The target was the protein with UniProt accession Q9V1V9: MSFVVIITGIPGVGKSTITRLALQRTKAKFKLINFGDLMFEEAVKAGLVNHRDEMRKLPLEIQRDLQMKVAKKISEMARQQPILLDTHATIKTPHGYLLGLPYEVIKTLNPNFIVIIEATPSEILGRRLRDLKRDRDVETEEQIQRHQDLNRAAAIAYAMHSNALIKIIENHEDKGLEEAVNELVEILDLAVKEYA

The starting binder was an antibody Fv: VH: QVQLVQSGAEVKKPGASVKVSCETSGYTFTSYGISWVRQAPGHGLEWMGWISAWNGNTNYAQKLQGRVTMTTDTSTSTAYMELRSLRSDDTAVYYCARDRFYYYGMDVWGQGTLVTVSS VL: DIQMTQSPSSVSASVGDRVTITCRASQGISSWLAWFQHKPGKAPKLLIYAASSLQSGVPSRFSGSGSGTDFTLTISSLQPEDFATYYCQQADSFPYTFGQGTRLEIK

Modelled complex:
């Protein structure tokens, strides 16, 4: 039996802080994996790229093959310890939103949970503007809300193919961080029974 | 229909070079790599190296490093393997194979090219 | 370099027999193992990729299993056309390496 939790959220929701704190508090020994980092490692091993910025230039067929290799590798790792998988459910492009995980990839990962970290558009915008290394592609509040809506829709689609439970965790500035961390810890602690 | 068609058999003297071609058709050449594999008489399969058709990156077997050069020509969808400073133990059948990222393996092979090295 | 060790080196079997060939990697290779069939005068033929995935056009009597370091190819009911040499190959990292081969002969 395996235990895989996918965690997603658009930039500015506080996902990395919530993840770090929850991993410190959970009773389970999760391995944290960034899907894109593992894809880059495999691409380097295969001689496909030398630098990370070449990843977006790979032919689509090669990108899909890397996704499948990474998904199988994660599935194998999950047999030995629970996996917290950090990935993008959607990717914004100039011409629309691309779903990040094809059906065969989700089927292979077979997640137990898909956790969505959200916040209000104004909170997200505020956090993005305070970041001194901020992305040049600043979204409006309306675009931010649309991106969160599509991210949630993508997570629902992934859950339909995997029997994963969806959990939305809201990270609001006034009282939300400790509650968000506790909600994630409750999910992560479920893994203790699978590996005892 | 995916095909890999190799150049014909060659007879060489020790110290010479050989360049084997592998012309591909029926698929997007730049979406795959090409591996080269040889088999000497009485021996098993030996992987020689690999080249990425999309950016030209190579990886060679250590024992052949310095003697082998693999290249591609994307305008003709053709891969090449050149082996220099030939020795009698380089006598083998040389294969090219389409080699996708490891999920699908070396799925389509050329017919093989016999290279005989004799004094 | 990852060494691939096949066992047995050769096997004699009759049509209809169940045949099992094993392959061991000198270090973990996840599931990145392929099996090839090779007959004299022909190019090698891919049978199994990613340890257990059957290549298109390969009969269902062929199956693969294993992960990590220990892998198995099984032929459930041997046919006359199955007499050949079989190779495993790790595809986890360069340099790719082949097992030494297992020759399957008519008993």

The site covered a mostly helical stretch of the target from Glu42 to Glu76, with loops at Gly47 to Asn50 and Leu58 to Pro59. Antibody residues are labelled heavy-chain or light-chain and numbered sequentially along each chain; unlabelled residues belong to the target.

All structures and binding effects here were computed predictions, not experimental findings. Each variant was made from, and compared with, the best design so far, called the template. The first template was the starting antibody, which could not be placed confidently on the target.

## Variant 1

The predicted effect of heavy-chain G33Y and W54Y on binding was nil. Putting tyrosines into CDR-H1 and CDR-H2 left the antibody's position just as uncertain, and neither was kept.

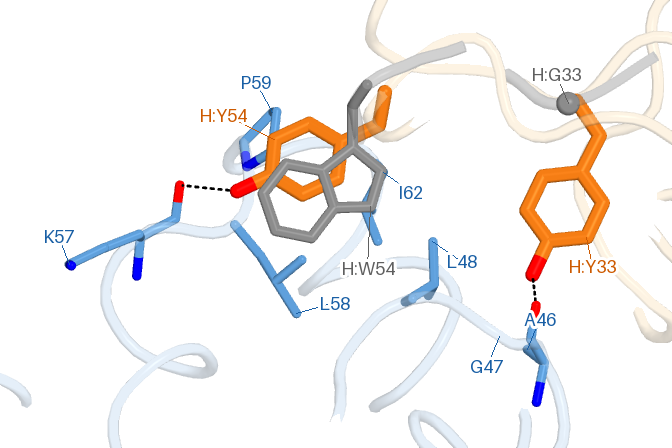
Heavy-chain G33Y and W54Y near target Leu48, Pro59 and Ile62, with old side chains gray, new ones orange and target residues blue. Dashes in these pictures mark polar contacts in a single prediction; only those that persist from model to model count as bonds in the text.

## Variant 2

Heavy-chain W54Y and Y102W, compared with the template, produced equally poor predicted binding. Even with a larger ring in CDR-H3, no reliable pose emerged.

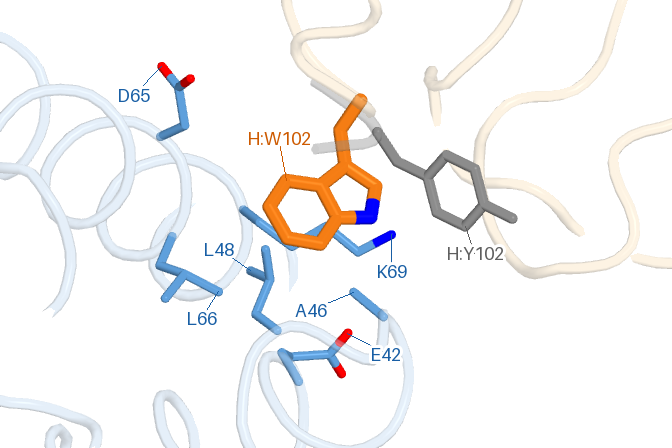
Heavy-chain Y102W with target Ala46, Asp65, Leu66 and Lys69.

## Variant 3

Introducing heavy-chain W54Y and light-chain Y96W improved predicted binding. A defined pose appeared, with heavy-chain Tyr54 hydrogen-bonding to the Lys57 backbone and lying against Lys57, Leu58 and Pro59.

Light-chain Trp96 made no consistent target contact. Since heavy-chain W54Y had not sufficed in the earlier pairs, the tryptophan may have helped indirectly, perhaps by supporting neighbouring loops. Both mutations entered the template.

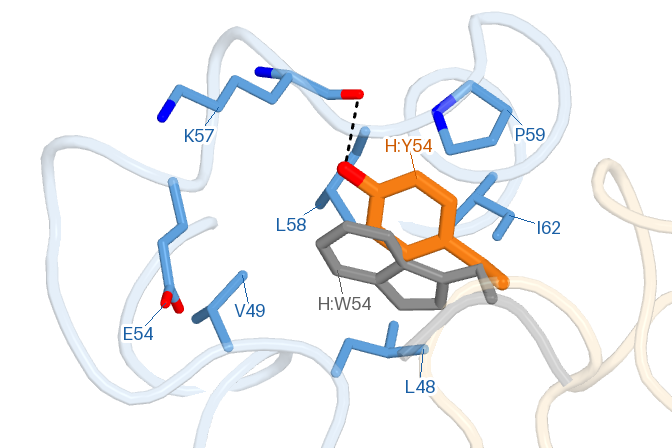
Heavy-chain W54Y with target Lys57, Leu58 and Pro59.

## Variant 4

The modelled effect of heavy-chain T30I with light-chain W96Y was unfavorable. Heavy-chain Thr30 had only grazed Pro59, yet the pose became uncertain. This fitted a supporting role for light-chain Trp96, though either mutation could have been responsible.

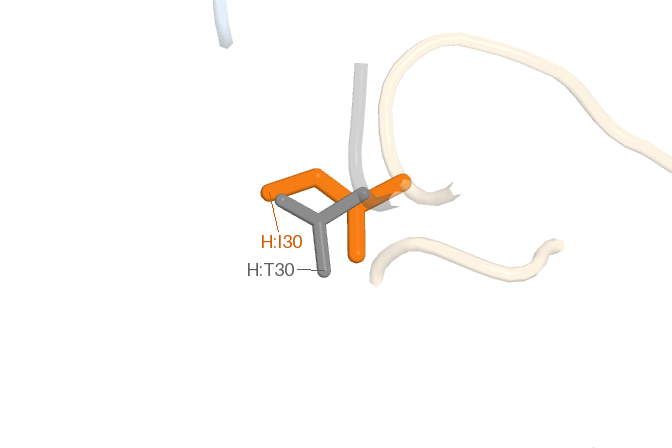
Heavy-chain T30I, with no target residue near enough to draw.

## Variant 5

Heavy-chain F101L and light-chain A50D gave looser predicted binding than the template. Heavy-chain Phe101 had rested against Ala46, Leu48 and Asp65, while light-chain Ala50 had no regular partner. With the ring removed and a charge added, the antibody no longer docked convincingly.

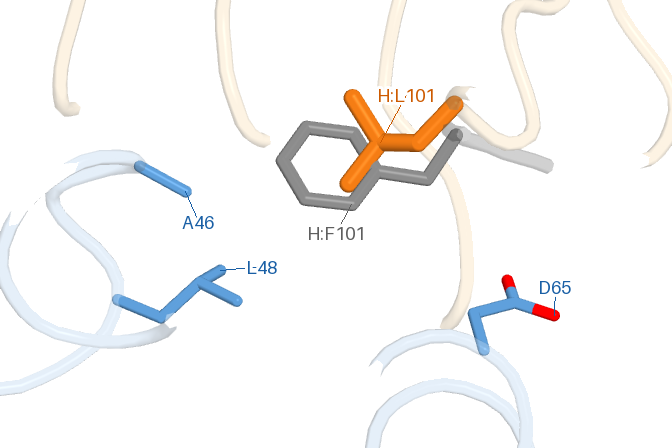
Heavy-chain F101L with target Ala46, Leu48 and Asp65.

## Variant 6

Introducing heavy-chain Y104W and light-chain W96Y brought a decline in predicted binding. Heavy-chain Tyr104 had merely brushed Asp65. Once again a pair that removed light-chain Trp96 left no dependable pose, so the template stood.

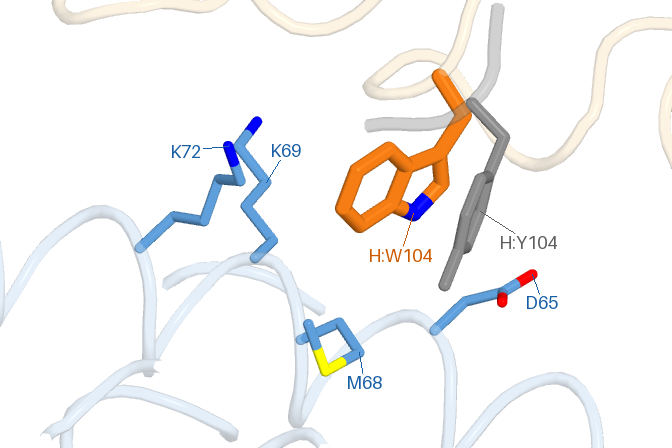
Heavy-chain Y104W with target Asp65, Met68 and Lys69, the old binder overlaid on the new pose.

## Variant 7

The computed effect of heavy-chain W50I and F101I was strongly favorable. Both old rings had touched Leu48, and heavy-chain Phe101 had also met Ala46 and Asp65, but neither isoleucine held a lasting contact.

Instead, the antibody shifted. Heavy-chain Ser31 hydrogen-bonded to Glu61, heavy-chain Tyr54 reached Ile62, and heavy-chain Asn55 switched its hydrogen bond from the backbone of Leu48 to that of Gly47. Hydrogen bonds to Lys57 and Asp65 were lost. Removing bulk may have allowed a better fit, and this became the template.

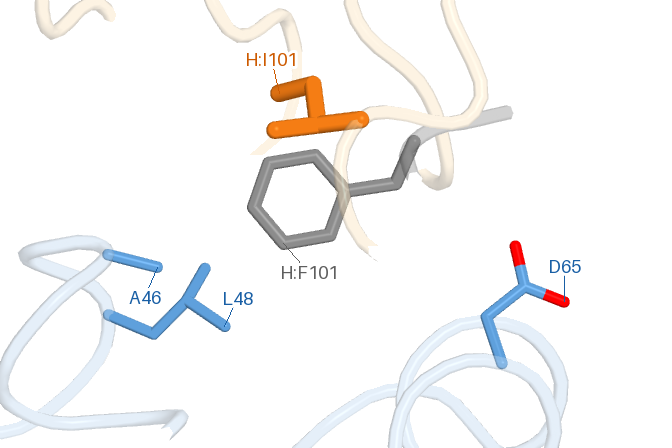
Heavy-chain F101I with target Ala46, Leu48 and Asp65.

## Variant 8

Heavy-chain I50W and I101Y with light-chain W96Y produced far looser predicted binding than the template. None of the replaced residues had steadily engaged the target, so their contacts could not explain why a credible pose vanished.

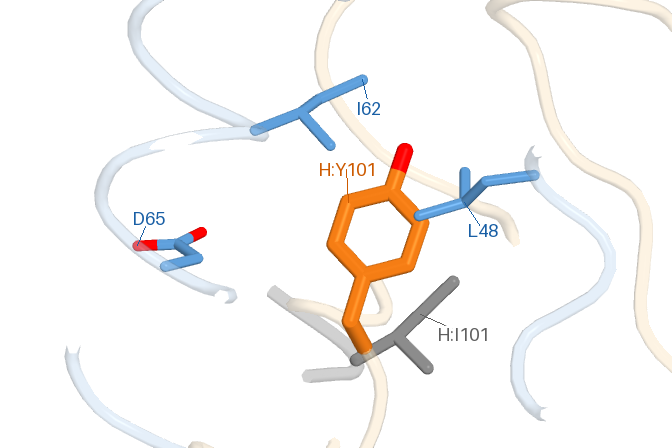
Heavy-chain I101Y with target Leu48, Ile62 and Asp65.

## Variant 9

With heavy-chain I50W and I101F and light-chain W96R came a steep decline in predicted binding. The placement was again unresolved. Like the previous variant, this one restored two bulky rings and removed light-chain Trp96, so either crowding or lost loop support was plausible.

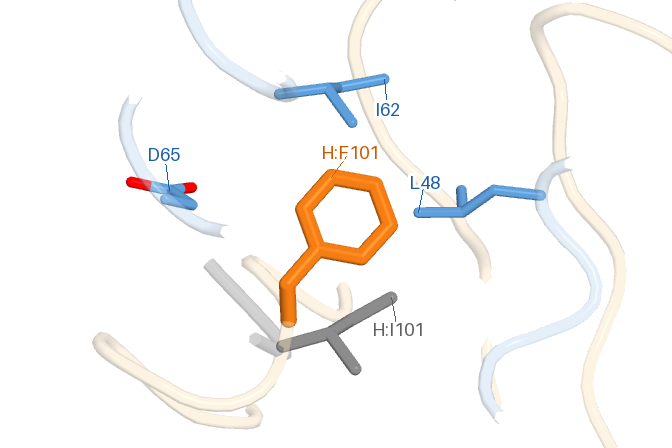
Heavy-chain I101F with target Leu48, Ile62 and Asp65.

## Variant 10

The predicted effect of heavy-chain G33L, I50W, S52T and I101L plus light-chain S31D was slightly favorable. The pose moved, and four previously unengaged positions reached the target. Heavy-chain Leu33 met Ile62, heavy-chain Trp50 covered Ala46 to Leu48, heavy-chain Thr52 skimmed Leu48, and heavy-chain Leu101 lay against Asp65 and Leu66. Light-chain Asp31 formed a salt bridge with Lys72, which the serine had only brushed.

Heavy-chain Asn57 and Asn59 gained hydrogen bonds to the Leu48 and Ala46 backbones, respectively, while heavy-chain Ser31 let go of Glu61. No single mutation could be credited, and all five were carried forward.

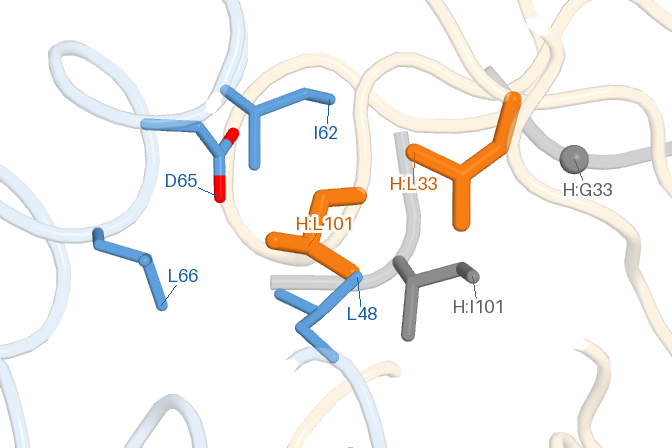
Heavy-chain I101L and G33L with target Leu48, Ile62, Asp65 and Leu66.

## Variant 11

Heavy-chain N55S and N59K with light-chain D31S gave predicted binding roughly equivalent to the template's. Light-chain Ser31 traded the Lys72 salt bridge for a hydrogen bond to Glu76, heavy-chain Lys59 lost the bond to Ala46, and heavy-chain position 55 stayed unengaged. New contacts between heavy-chain Tyr102 and Glu42 may have compensated. The template was retained.

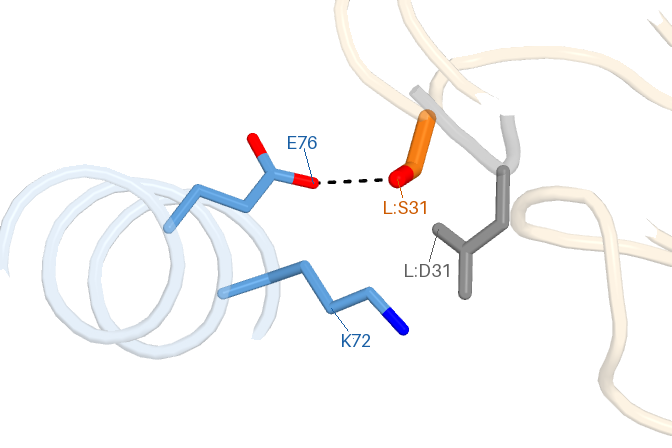
Light-chain D31S with target Lys72 and Glu76.

## Variant 12

Introducing just heavy-chain N55S and light-chain D31S brought no real shift in predicted binding. Light-chain Ser31 made only glancing contact with Lys72 and Glu76, suggesting that the salt bridge was dispensable. Neither mutation was kept.

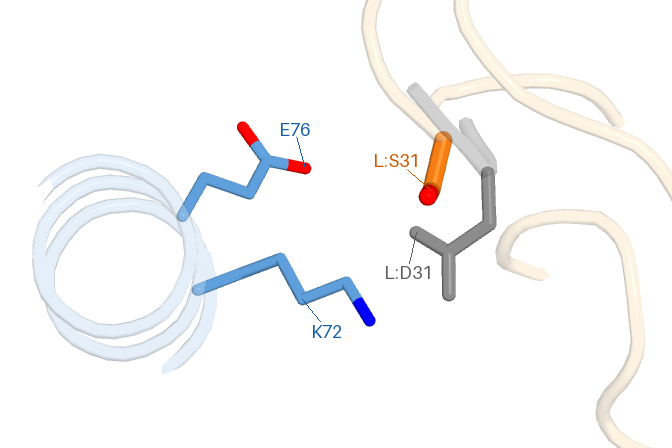
Light-chain D31S beside target Lys72 and Glu76.

## Variant 13

The modelled effect of heavy-chain Y54F and N57R was about neutral. Heavy-chain Phe54 kept Pro59 and exchanged Lys57 for Leu58 and Ile62. Heavy-chain Arg57 preserved the Leu48 backbone bond, leaned on Leu48 and Val49, and formed a salt bridge with Glu54.

Losses may have offset these gains: heavy-chain Asn59 gave up its Ala46 bond, and heavy-chain Arg100 its Glu61 salt bridge. The template stayed unchanged.

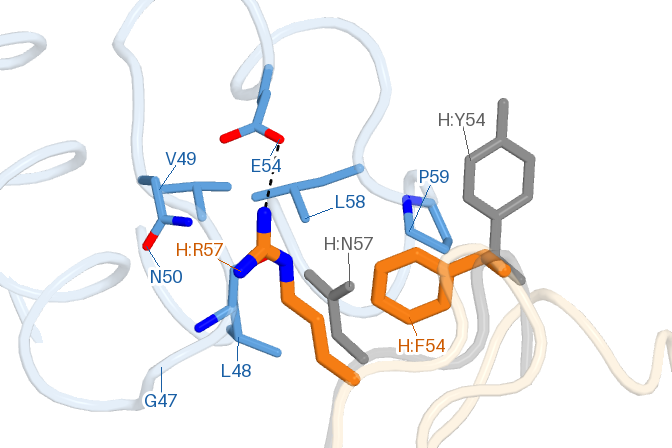
Heavy-chain N57R and Y54F with target Leu48, Glu54, Leu58 and Pro59.

## Variant 14

Heavy-chain L101N produced far looser predicted binding than the template. The leucine had nestled against Asp65 and Leu66; with asparagine, no trustworthy pose remained. The two side chains are similar in size, so the likely problem was burying a polar amide where a hydrocarbon had fitted.

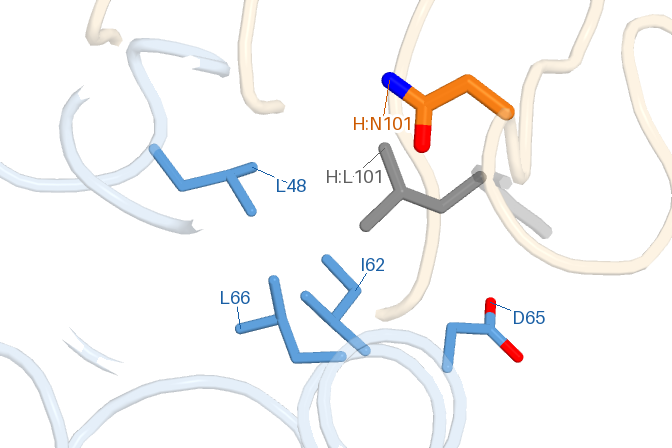
Heavy-chain L101N with target Leu48, Ile62, Asp65 and Leu66.

## Variant 15

Introducing heavy-chain A53P and N57R brought an improvement in predicted binding. Heavy-chain Arg57 again kept the Leu48 backbone bond while adding packing there and a Glu54 salt bridge, this time without costing the Ala46 bond or Glu61 bridge. Heavy-chain Leu33 also reached Leu48.

Heavy-chain position 53 had no stable contact before or after, though proline may have stiffened CDR-H2. The pair joined the template.

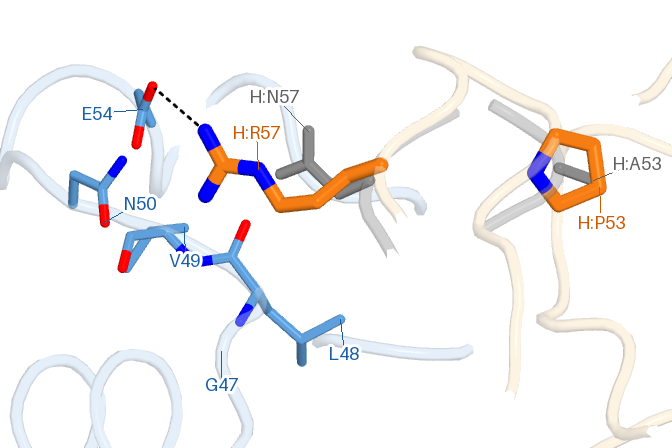
Heavy-chain N57R and A53P with target Leu48, Val49 and Glu54.

## Variant 16

The computed effect of heavy-chain R57I was unfavorable. Isoleucine only grazed Gly47 and Leu48, and its side chain could supply neither the hydrogen bond nor the salt bridge. Heavy-chain Leu33 and Trp50 also came away from Leu48, suggesting that a hydrogen-bond donor here helped secure the target loop. Arginine stayed.

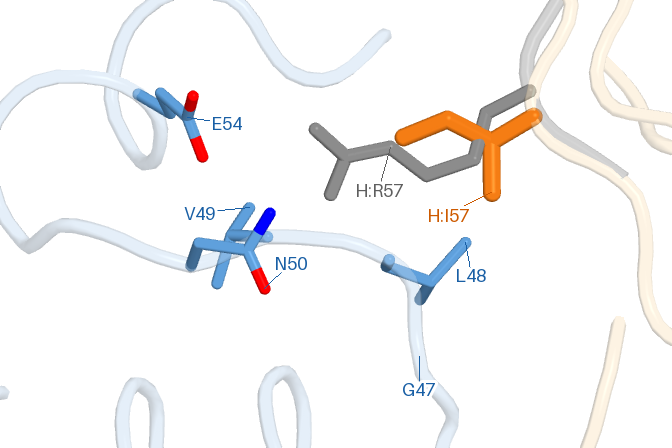
Heavy-chain R57I with target Gly47, Leu48 and Glu54.

## Variant 17

Heavy-chain Y54F and N55S with light-chain A50D gave much the same predicted binding as the template. Heavy-chain Phe54 added Leu58, heavy-chain position 55 remained unengaged, and light-chain Asp50 made a new salt bridge with Lys72. Several heavy-chain contacts with Ala46 to Leu48 disappeared, perhaps cancelling the gains, and nothing was carried forward.

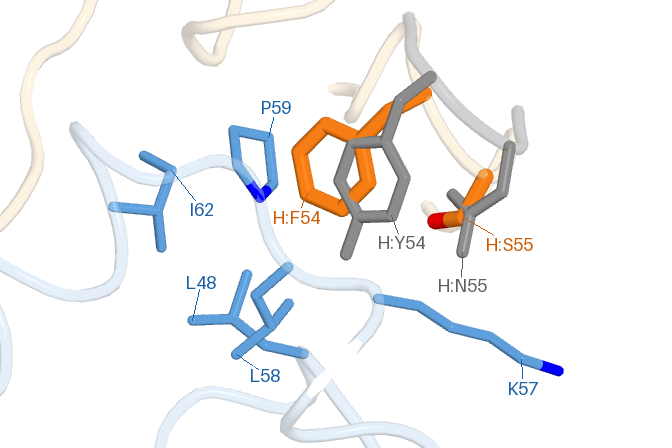
Heavy-chain Y54F and N55S with target Leu48, Leu58 and Pro59.

## Variant 18

Introducing heavy-chain Y54F alone left predicted binding essentially unchanged. Without its hydroxyl, the ring touched Leu58 and Ile62 as well as Pro59. Heavy-chain Arg57 exchanged its Glu54 salt bridge for hydrogen bonds to Asn50 and the Gly47 backbone, so neither hydroxyl nor bridge appeared essential. The template kept its tyrosine.

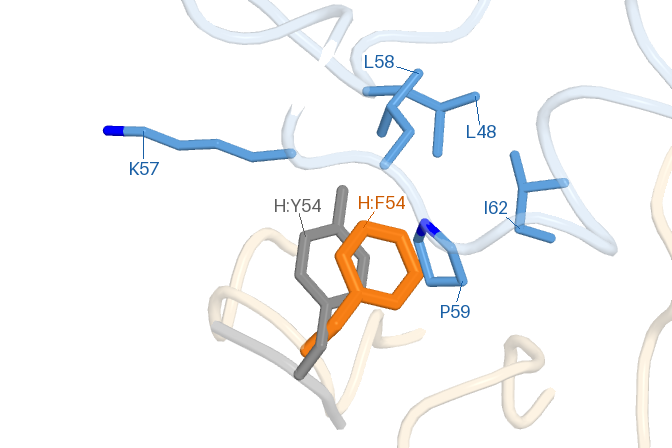
Heavy-chain Y54F with target Leu58, Pro59 and Ile62.

## What the target wanted

The best design overall was variant 15: VH: QVQLVQSGAEVKKPGASVKVSCETSGYTFTSYLISWVRQAPGHGLEWMGWITPYNGRTNYAQKLQGRVTMTTDTSTSTAYMELRSLRSDDTAVYYCARDRLYYYGMDVWGQGTLVTVSS VL: DIQMTQSPSSVSASVGDRVTITCRASQGISDWLAWFQHKPGKAPKLLIYAASSLQSGVPSRFSGSGSGTDFTLTISSLQPEDFATYYCQQADSFPWTFGQGTRLEIK

It carried heavy-chain G33L, S52T, A53P, W54Y, N57R and F101L, plus light-chain S31D and Y96W. Its predicted binding was far better than the starting antibody's, although confidence in the interface was only moderate.

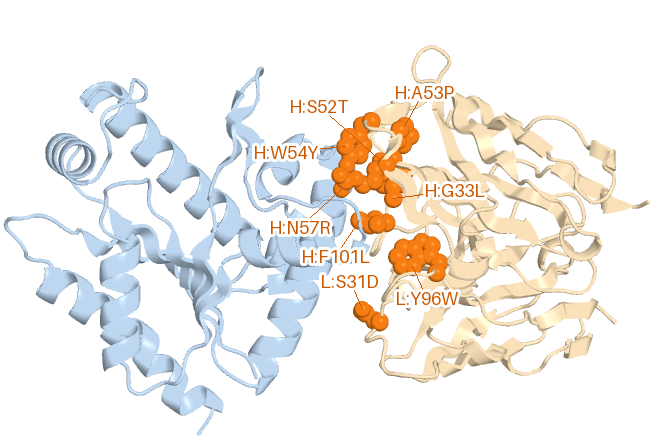
The final complex, with the target pale blue, the binder pale orange and side chains that differ from the start as orange spheres.

The predictions favored nonpolar cover over Leu48, Ile62 and Leu66, supplied by heavy-chain Leu33, Trp50 and Leu101, with tyrosine or phenylalanine at heavy-chain 54 against Pro59. They also favored a donor to the Leu48 backbone at heavy-chain 57, with arginine doing best when paired with heavy-chain Pro53.

Along the helix, heavy-chain Arg100 paired with Glu61, and heavy-chain Tyr102 to Tyr104 offered backbone hydrogen bonds to Asp65. Light-chain Trp32 lay against Lys69 and Lys72, which formed salt bridges with light-chain Asp92 and Asp31, respectively. None of these was tested alone, and salt bridges to Lys72 brought no clear benefit.

The models argued most directly against polar asparagine at heavy-chain 101 and nonpolar isoleucine at heavy-chain 57. More tentatively, they favored keeping light-chain Trp96 despite its lack of target contact, and avoiding large rings at both heavy-chain 50 and 101 at once.